# An antibody Fv against a DUF6968 protein

Our target is a DUF6968 domain-containing protein from Myxococcia, and our starting binder is an antibody Fv.

Target sequence: MKGAIASVEIFVAEAGTTEGQRRRLTLTVTAPDRADDGGGWMCRVALADLHRPTAVTGLDSVSALGAAIAQARAWLDALDAQGATLFRDRKGESRFQLE

Starting design: VH: EVQLVESGGGLIQPGGSLRLSCAASGLTLSSYDMSWVRQAPGKGLEWVSVIDTGGSTYYADSVKGRFTISRDNSKNTLYLQMNSLRAEDTAVYYCARDAGPLKSWGQGTLVTVSS VL: DIQMTQSPSSLSASVGDRVTITCQASQDGYVGPNWYQQKPGKAPKLLIYDADDLETGVPSRFSGSGSGTDFTFTISSLQPEDIATYYCQQSDWDTVTFGQGTRLEIK

Folding the sequences together gives this model.
Amino acid sequence: MKGAIASVEIFVAEAGTTEGQRRRLTLTVTAPDRADDGGGWMCRVALADLHRPTAVTGLDSVSALGAAIAQARAWLDALDAQGATLFRDRKGESRFQLE
Amino acid sequence: EVQLVESGGGLIQPGGSLRLSCAASGLTLSSYDMSWVRQAPGKGLEWVSVIDTGGSTYYADSVKGRFTISRDNSKNTLYLQMNSLRAEDTAVYYCARDAGPLKSWGQGTLVTVSS
Amino acid sequence: DIQMTQSPSSLSASVGDRVTITCQASQDGYVGPNWYQQKPGKAPKLLIYDADDLETGVPSRFSGSGSGTDFTFTISSLQPEDIATYYCQQSDWDTVTFGQGTRLEIK
């Protein structure tokens, strides 16, 4: 992803999932950049195969990056609320948490 | 299961307008990002537009300012309003659930723009 | 402007052959690629997402690989039912781009 500064693969097991059938999601965050309209800073965040790339904004580059992480947390919290379990690996040997 | 059924295609003259519909069953449209993709006869796939769950809309440059994507949650239906139609808009139009990959697709509806 | 260039534009192969299709993005950093199969008169069908992950129910003879701007789609042993046109695709927040397609025929 152009301007990517962080990426992690997350494996999701939903309730009733067949053993070994954890779905891969890829979280990606880009470096903040000046918005073309001069109105602030923009950052992109995606949770590939669940959420398209999404543009978030902030008054400065730190705020835009913080908004991107907050969006990622919201997406992962929604999965947790639906009863999903998150892992660092497809085999489900290590749990994943976004700090 | 999940079904997307497009309708509203037909023959129209250049400069005319047409509204396409995509009726969804087996999924709640307001919970998913949705795209329109078109394919001119004998040609490849071309993305047209997307509407996200927050209501933000984006368009291919070739249709920007002429086409409007929208949805009616009470009818669980996605729309594409096409204005100022041109011959190069002739295509089969598909709606699809957009998760980044385009997962569930309709069967398509043909729009022909010809004098 | 993202451009996705597929190669070759068409090819013929025999049943049992290994088939390789490539896709090159004009820029790094977009989500995907995803790979689709389209048979005449039908909607496209997703086979591979996020470069190398197999969609549910897709035969294991299909695979994807690559990173950055250079990506490869492979059919390990071509079957008669694999006659189709294949597309790669990538996304950003405001754009979705398809390759031009590769028409695959059986000799």

Every structure and binding outcome here comes from a model's prediction, with no experiment behind it. Numbering runs sequentially along each chain, not by an antibody scheme. Binder residues carry VH or VL; the others belong to the target.

The Fv sits over a target loop running from D49 to P53 and its neighbouring strands. VH D33, V50 and D98 gather around target R52, while VH K103 pairs with target D49. VL D50, D52 and D53 form salt bridges with target R24. VL D92 pairs with target R44, and VL W93 lies across target M42, R44 and P53 to A55.

## Around target R52 and P53

We begin with VL G29R/S91R, which leaves predicted affinity about where it was. The pose shifts: VL R29 pairs with target D36, but VL R91 brings positive charge close to target R52, which loses its salt bridge to VH D98. Gains and losses may cancel, and the starting design remains the current lead.

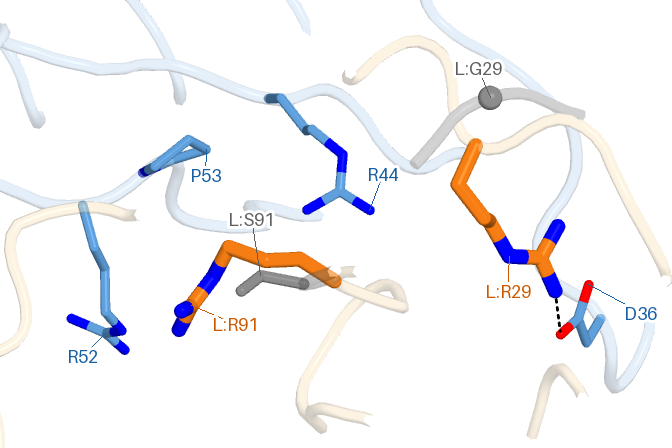
VL G29R/S91R near target D36, R44, R52 and P53, with the old binder laid onto the new pose, old side chains gray, new ones orange and target residues blue. In every panel, a dashed line is a polar contact in that particular model; the discussion ignores those that don't recur across predictions.

Round 2 tries VL V96Y, a poorer predicted binder. The valine only grazes target R52, whereas the tyrosine hydrogen-bonds to it. However, VL D92 loses both its salt bridge to target R44 and its backbone bond to R52, so the larger ring seems to cost more than it brings.

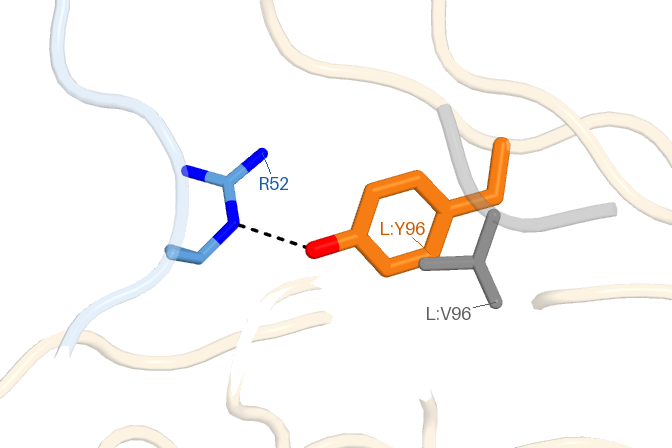
VL V96Y beside target R52.

In round 3, VH G100S is predicted to be helpful and becomes the current lead. Where glycine hardly reaches target R52, serine rests against it and makes a backbone-to-backbone hydrogen bond with target D49. VH A99 gains a similar bond to target L50. Serine is less flexible than glycine and plausibly steadies CDR-H3 for this pairing.

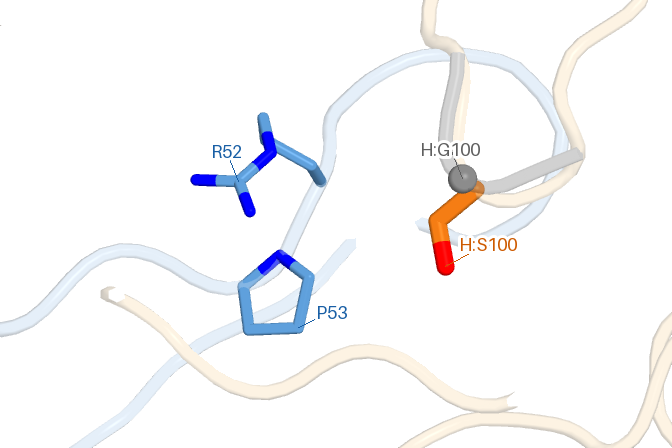
VH G100S beside target R52 and P53.

## Where CDR-H3 meets the target loop

Round 4 combines VH A99P with VL G29R, and predicted affinity falls sharply. Proline still touches target D49 and L50, but alanine's backbone bonds to both vanish, as does that of VH S100. Proline has no amide hydrogen to donate, making it a likely culprit, though VL R29 also changes and finds no stable partner.

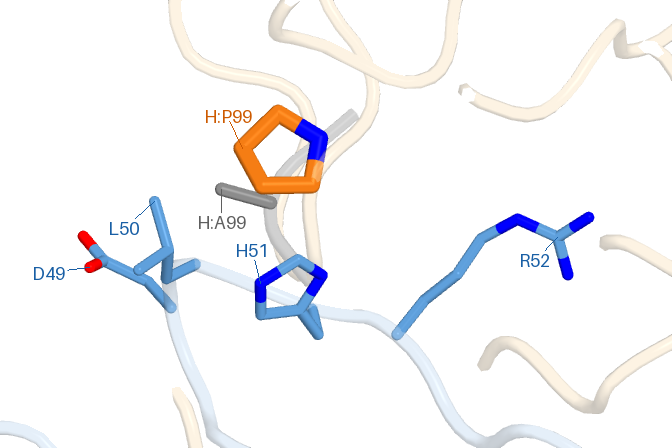
VH A99P facing target D49, L50, H51 and R52.

Next, VH Y58G/S100T underperforms badly in silico. VH T100 stays against target R52 but lacks serine's backbone bond to D49, perhaps because its branched side chain alters the loop. VH G58 gives up the tyrosine's faint contact with R52. Either edit could be responsible.

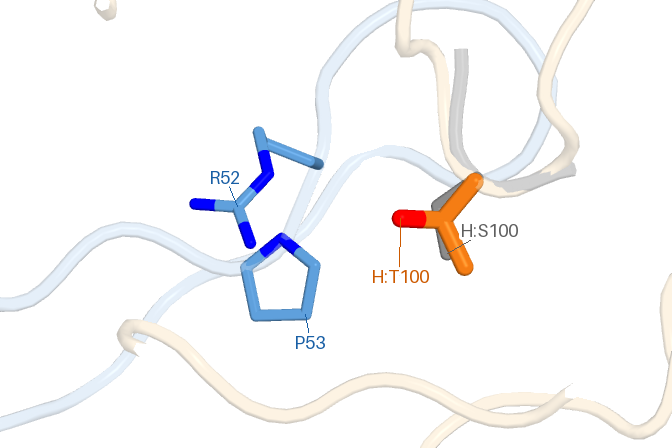
VH S100T beside target R52 and P53.

Round 6 pairs VH D33N with VL S91L, and the design is far less likely to bind, by the model. In the current lead, VH D33 hydrogen-bonds to the backbone of target R52 and VL S91 touches target P53. The variant cannot be placed reliably, so lost charge and added bulk are only possible explanations.

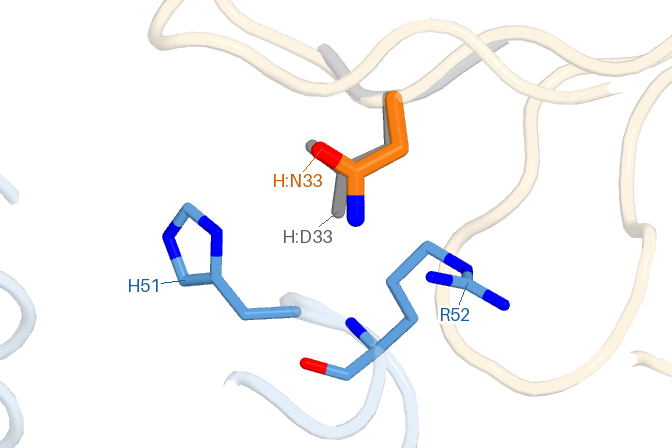
VH D33N near target H51 and R52, with the variant laid onto the earlier pose.

With VH D33Q/A99M in round 7, predicted affinity drops steeply. Again the model settles on no trustworthy arrangement. Both rounds remove the acid beside target R52, which suggests it matters, but here a long methionine also replaces the alanine against target D49 and L50.

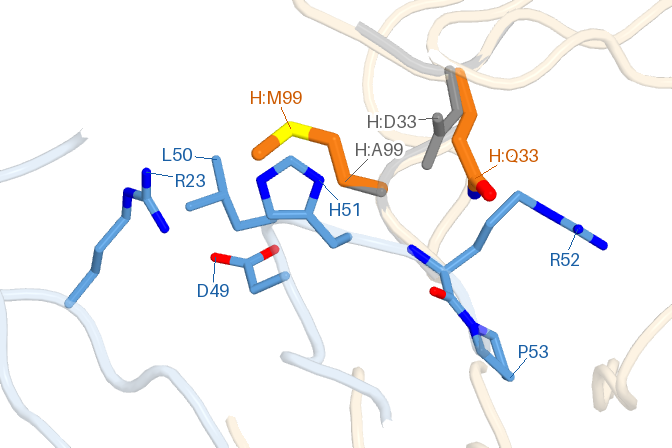
VH D33Q/A99M near target R23 and D49 to P53, with the variant laid onto the earlier pose.

## The light chain along the strands

Round 8 brings VL Y30L/D53Q, a better predicted binder that we carry forward. The tyrosine only brushes target M1, while leucine settles against target R44 and P53, whose hydrocarbon portions suit it. VL Q53 gives up salt bridges to target R24 and R90, but still touches R24 and hydrogen-bonds to R90. The new packing is an attractive explanation, although this round cannot separate the edits.

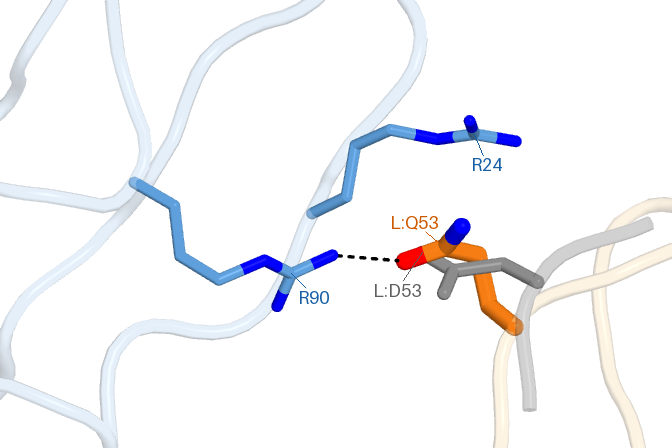
VL D53Q beside target R24 and R90.

## Acids and backbone bonds along the loop

VH Y58F/S100G, in round 9, is predicted to be very harmful. VH F58 makes no lasting contact, and with glycine restored, the backbone bonds from VH residues 99 and 100 to target D49 and L50 disappear. This mirrors round 3 and points toward the serine, without clearing the phenylalanine.

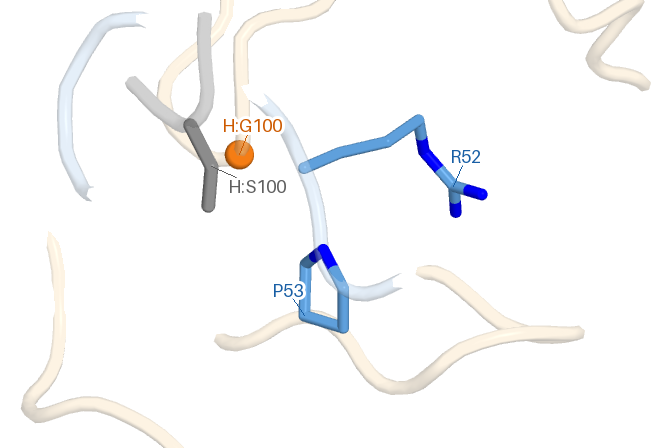
VH S100G beside target R52 and P53.

In round 10, VH D98E with VL Y49K is predicted to be roughly harmless, and the current lead stays. VH E98 touches target R52 without aspartate's salt bridge. VL K49 loses the tyrosine's bond to the backbone of target R24 and sits near the like-charged R23, but gains a salt bridge to target D49.

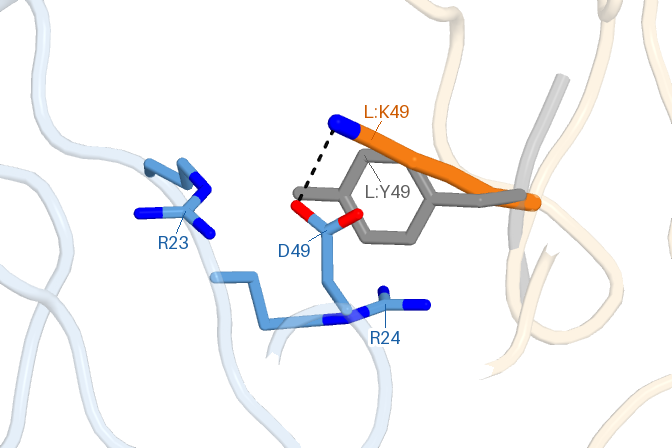
VL Y49K among target R23, R24 and D49.

Round 11 takes VH D98E alone, and it is a much poorer predicted binder. This time the salt bridge to target R52 survives, yet VH A99 and S100 lose their backbone bonds to target D49. One extra methylene apparently disturbs the neighbouring loop. By inference, VL K49 offsets that cost in round 10.

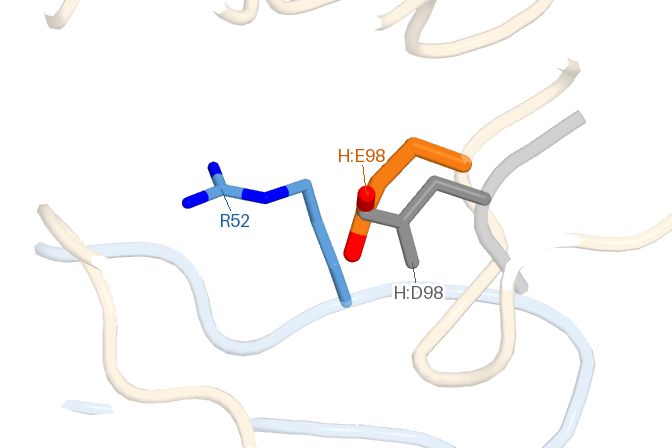
VH D98E beside target R52.

Round 12 joins VL V31G to VL Y49K, and predicted affinity rises, giving us a new current lead. VL K49 again forms a salt bridge to target D49, while VL Q53 takes over the tyrosine's bond to the backbone of R24. VL G31 largely withdraws from the valine's contact with target P53. The charge pairing probably contributes, but neither edit is tested alone.

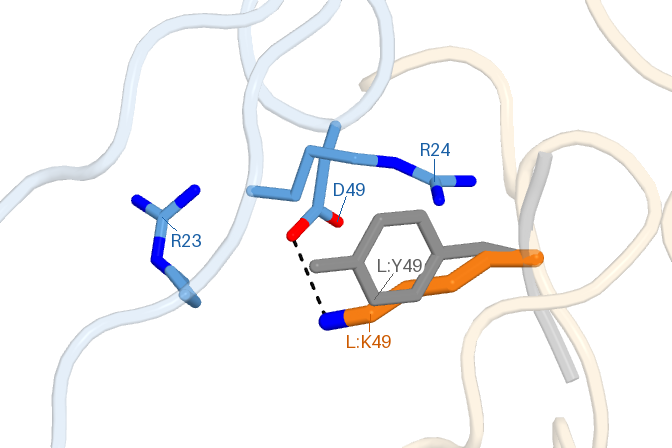
VL Y49K among target R23, R24 and D49.

For round 13, VH P101D with VL S91D makes binding far less likely, by the model. The proline only skims target D49, and its replacement puts acid next to acid, presumably a repulsive pairing. VL D91 touches target P53 as serine does, but gains no salt bridge, and VL D92 loses its packing against target R44.

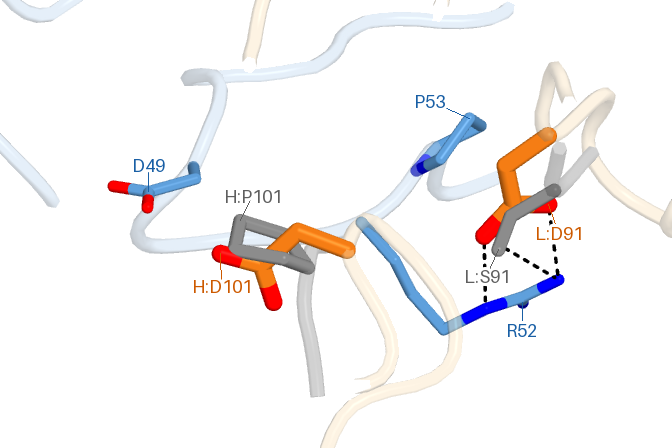
VH P101D and VL S91D near target D49, R52 and P53.

## Across CDR-H3 and the light-chain loops

VH A99T with VL Q53D, in round 14, performs about like the current lead in silico and is not kept. Threonine still lies against target D49 and L50, retaining the backbone bond only to D49. VL D53 exchanges glutamine's bond to the backbone of target R24 for salt bridges with R24 and R90.

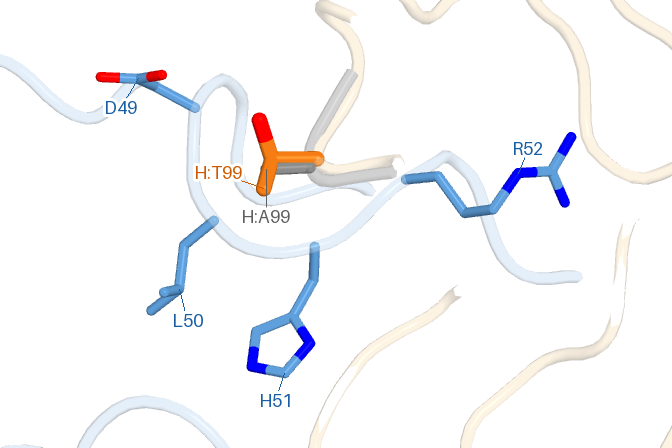
VH A99T facing target D49, L50, H51 and R52.

Round 15 isolates VL Q53D, and predicted affinity holds steady, so glutamine stays. The same two salt bridges return with no net benefit, perhaps because water competes for these charges. This suggests that threonine is tolerated in round 14, and that VL L30 accounts for the gain in round 8.

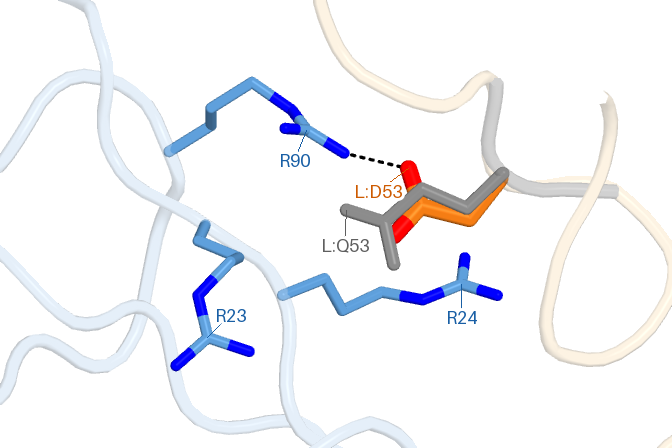
VL Q53D near target R23, R24 and R90.

Round 16 tries VH A99I with VL L30S, which is predicted to be harmful. Isoleucine preserves alanine's contacts and both backbone bonds. Serine, however, abandons leucine's patch of target T30, R44, A46 and P53 and touches only T28. That lost nonpolar packing is a plausible cause, though VH K103 also loses its salt bridge to target D49.

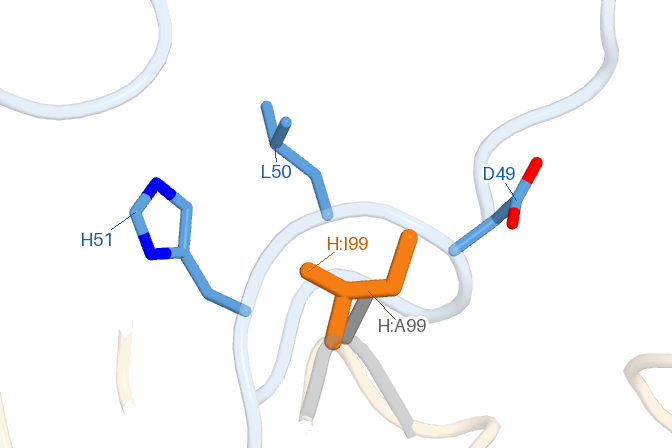
VH A99I facing target D49, L50 and H51.

In round 17, VH D98N/S100E underperforms in silico. VH E100 keeps the backbone bond to target D49 and touches R52 and P53. The neutral VH N98 loses the salt bridge and nearly all contact with R52. An acid two positions along apparently cannot stand in for the aspartate.

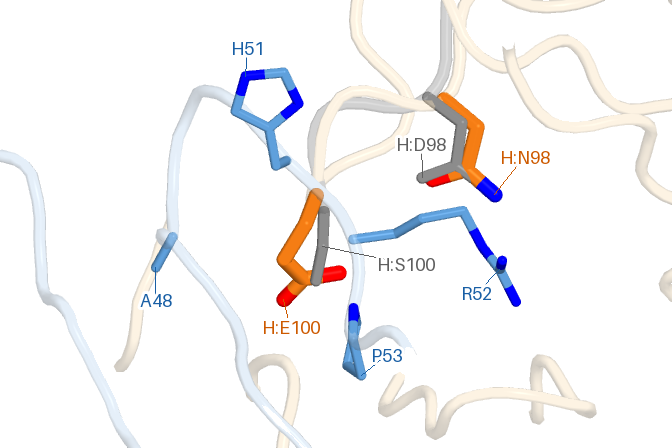
VH D98N/S100E near target A48, H51, R52 and P53.

Round 18 combines VH P101L with VL D50G, and predicted affinity falls a long way. Leucine makes fuller contact with target D49, but glycine loses the salt bridge to target R24, the hydrogen bond to T26 and the contact with A48. The pose shifts, and VH D33 and D98 let go of target R52. VL D50 may be an anchor, although the leucine could also drive the move.

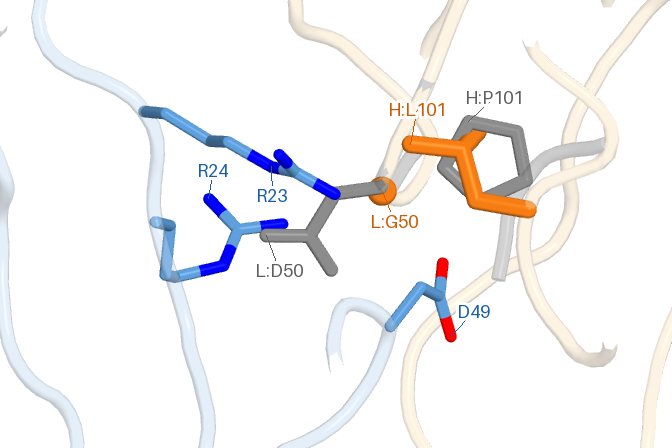
VH P101L and VL D50G near target R23, R24 and D49, with the old binder laid onto the new pose.

## What this target wants

The best design is the one from round 12, carrying VH G100S and VL Y30L/V31G/Y49K/D53Q. It is a far better predicted binder than the start, with a confidently modelled interface.

Final design: VH: EVQLVESGGGLIQPGGSLRLSCAASGLTLSSYDMSWVRQAPGKGLEWVSVIDTGGSTYYADSVKGRFTISRDNSKNTLYLQMNSLRAEDTAVYYCARDASPLKSWGQGTLVTVSS VL: DIQMTQSPSSLSASVGDRVTITCQASQDGLGGPNWYQQKPGKAPKLLIKDADQLETGVPSRFSGSGSGTDFTFTISSLQPEDIATYYCQQSDWDTVTFGQGTRLEIK

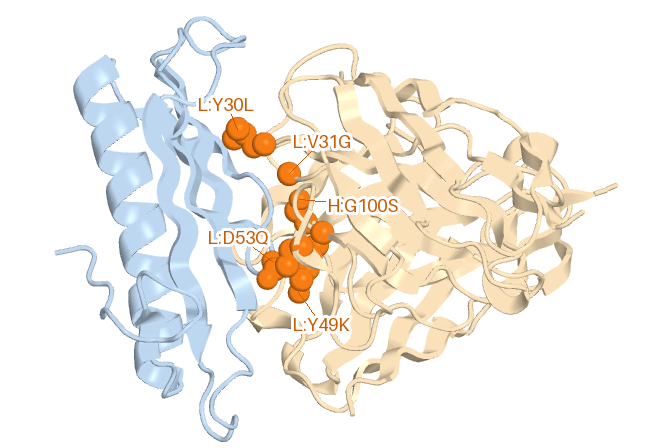
The whole final complex, with the target pale blue, the binder pale orange and side chains that differ from the start as orange spheres.

The predictions favor short acids at VH D33 and D98 around target R52, and backbone pairing from VH A99 and S100 to target D49 and L50. Serine at VH 100 and aspartate at VH 98 have the clearest support, since each is tested by a single edit.

On the light chain, they favor a nonpolar VL L30 against the strands and target P53, and a positive VL K49 facing target D49, together with a small VL G31. The best design also keeps VL D50 at target R24, with VL D92 and W93 at target R44. VL 53 accepts either glutamine or aspartate.

The model argues against lengthening VH D98 or placing tyrosine at VL 96. With less certainty, because they come in pairs, it disfavors proline at VH 99, an acid facing target D49, and replacing VH D33, VH Y58 or VL D50. An added contact is worth having mainly when the existing ones survive it.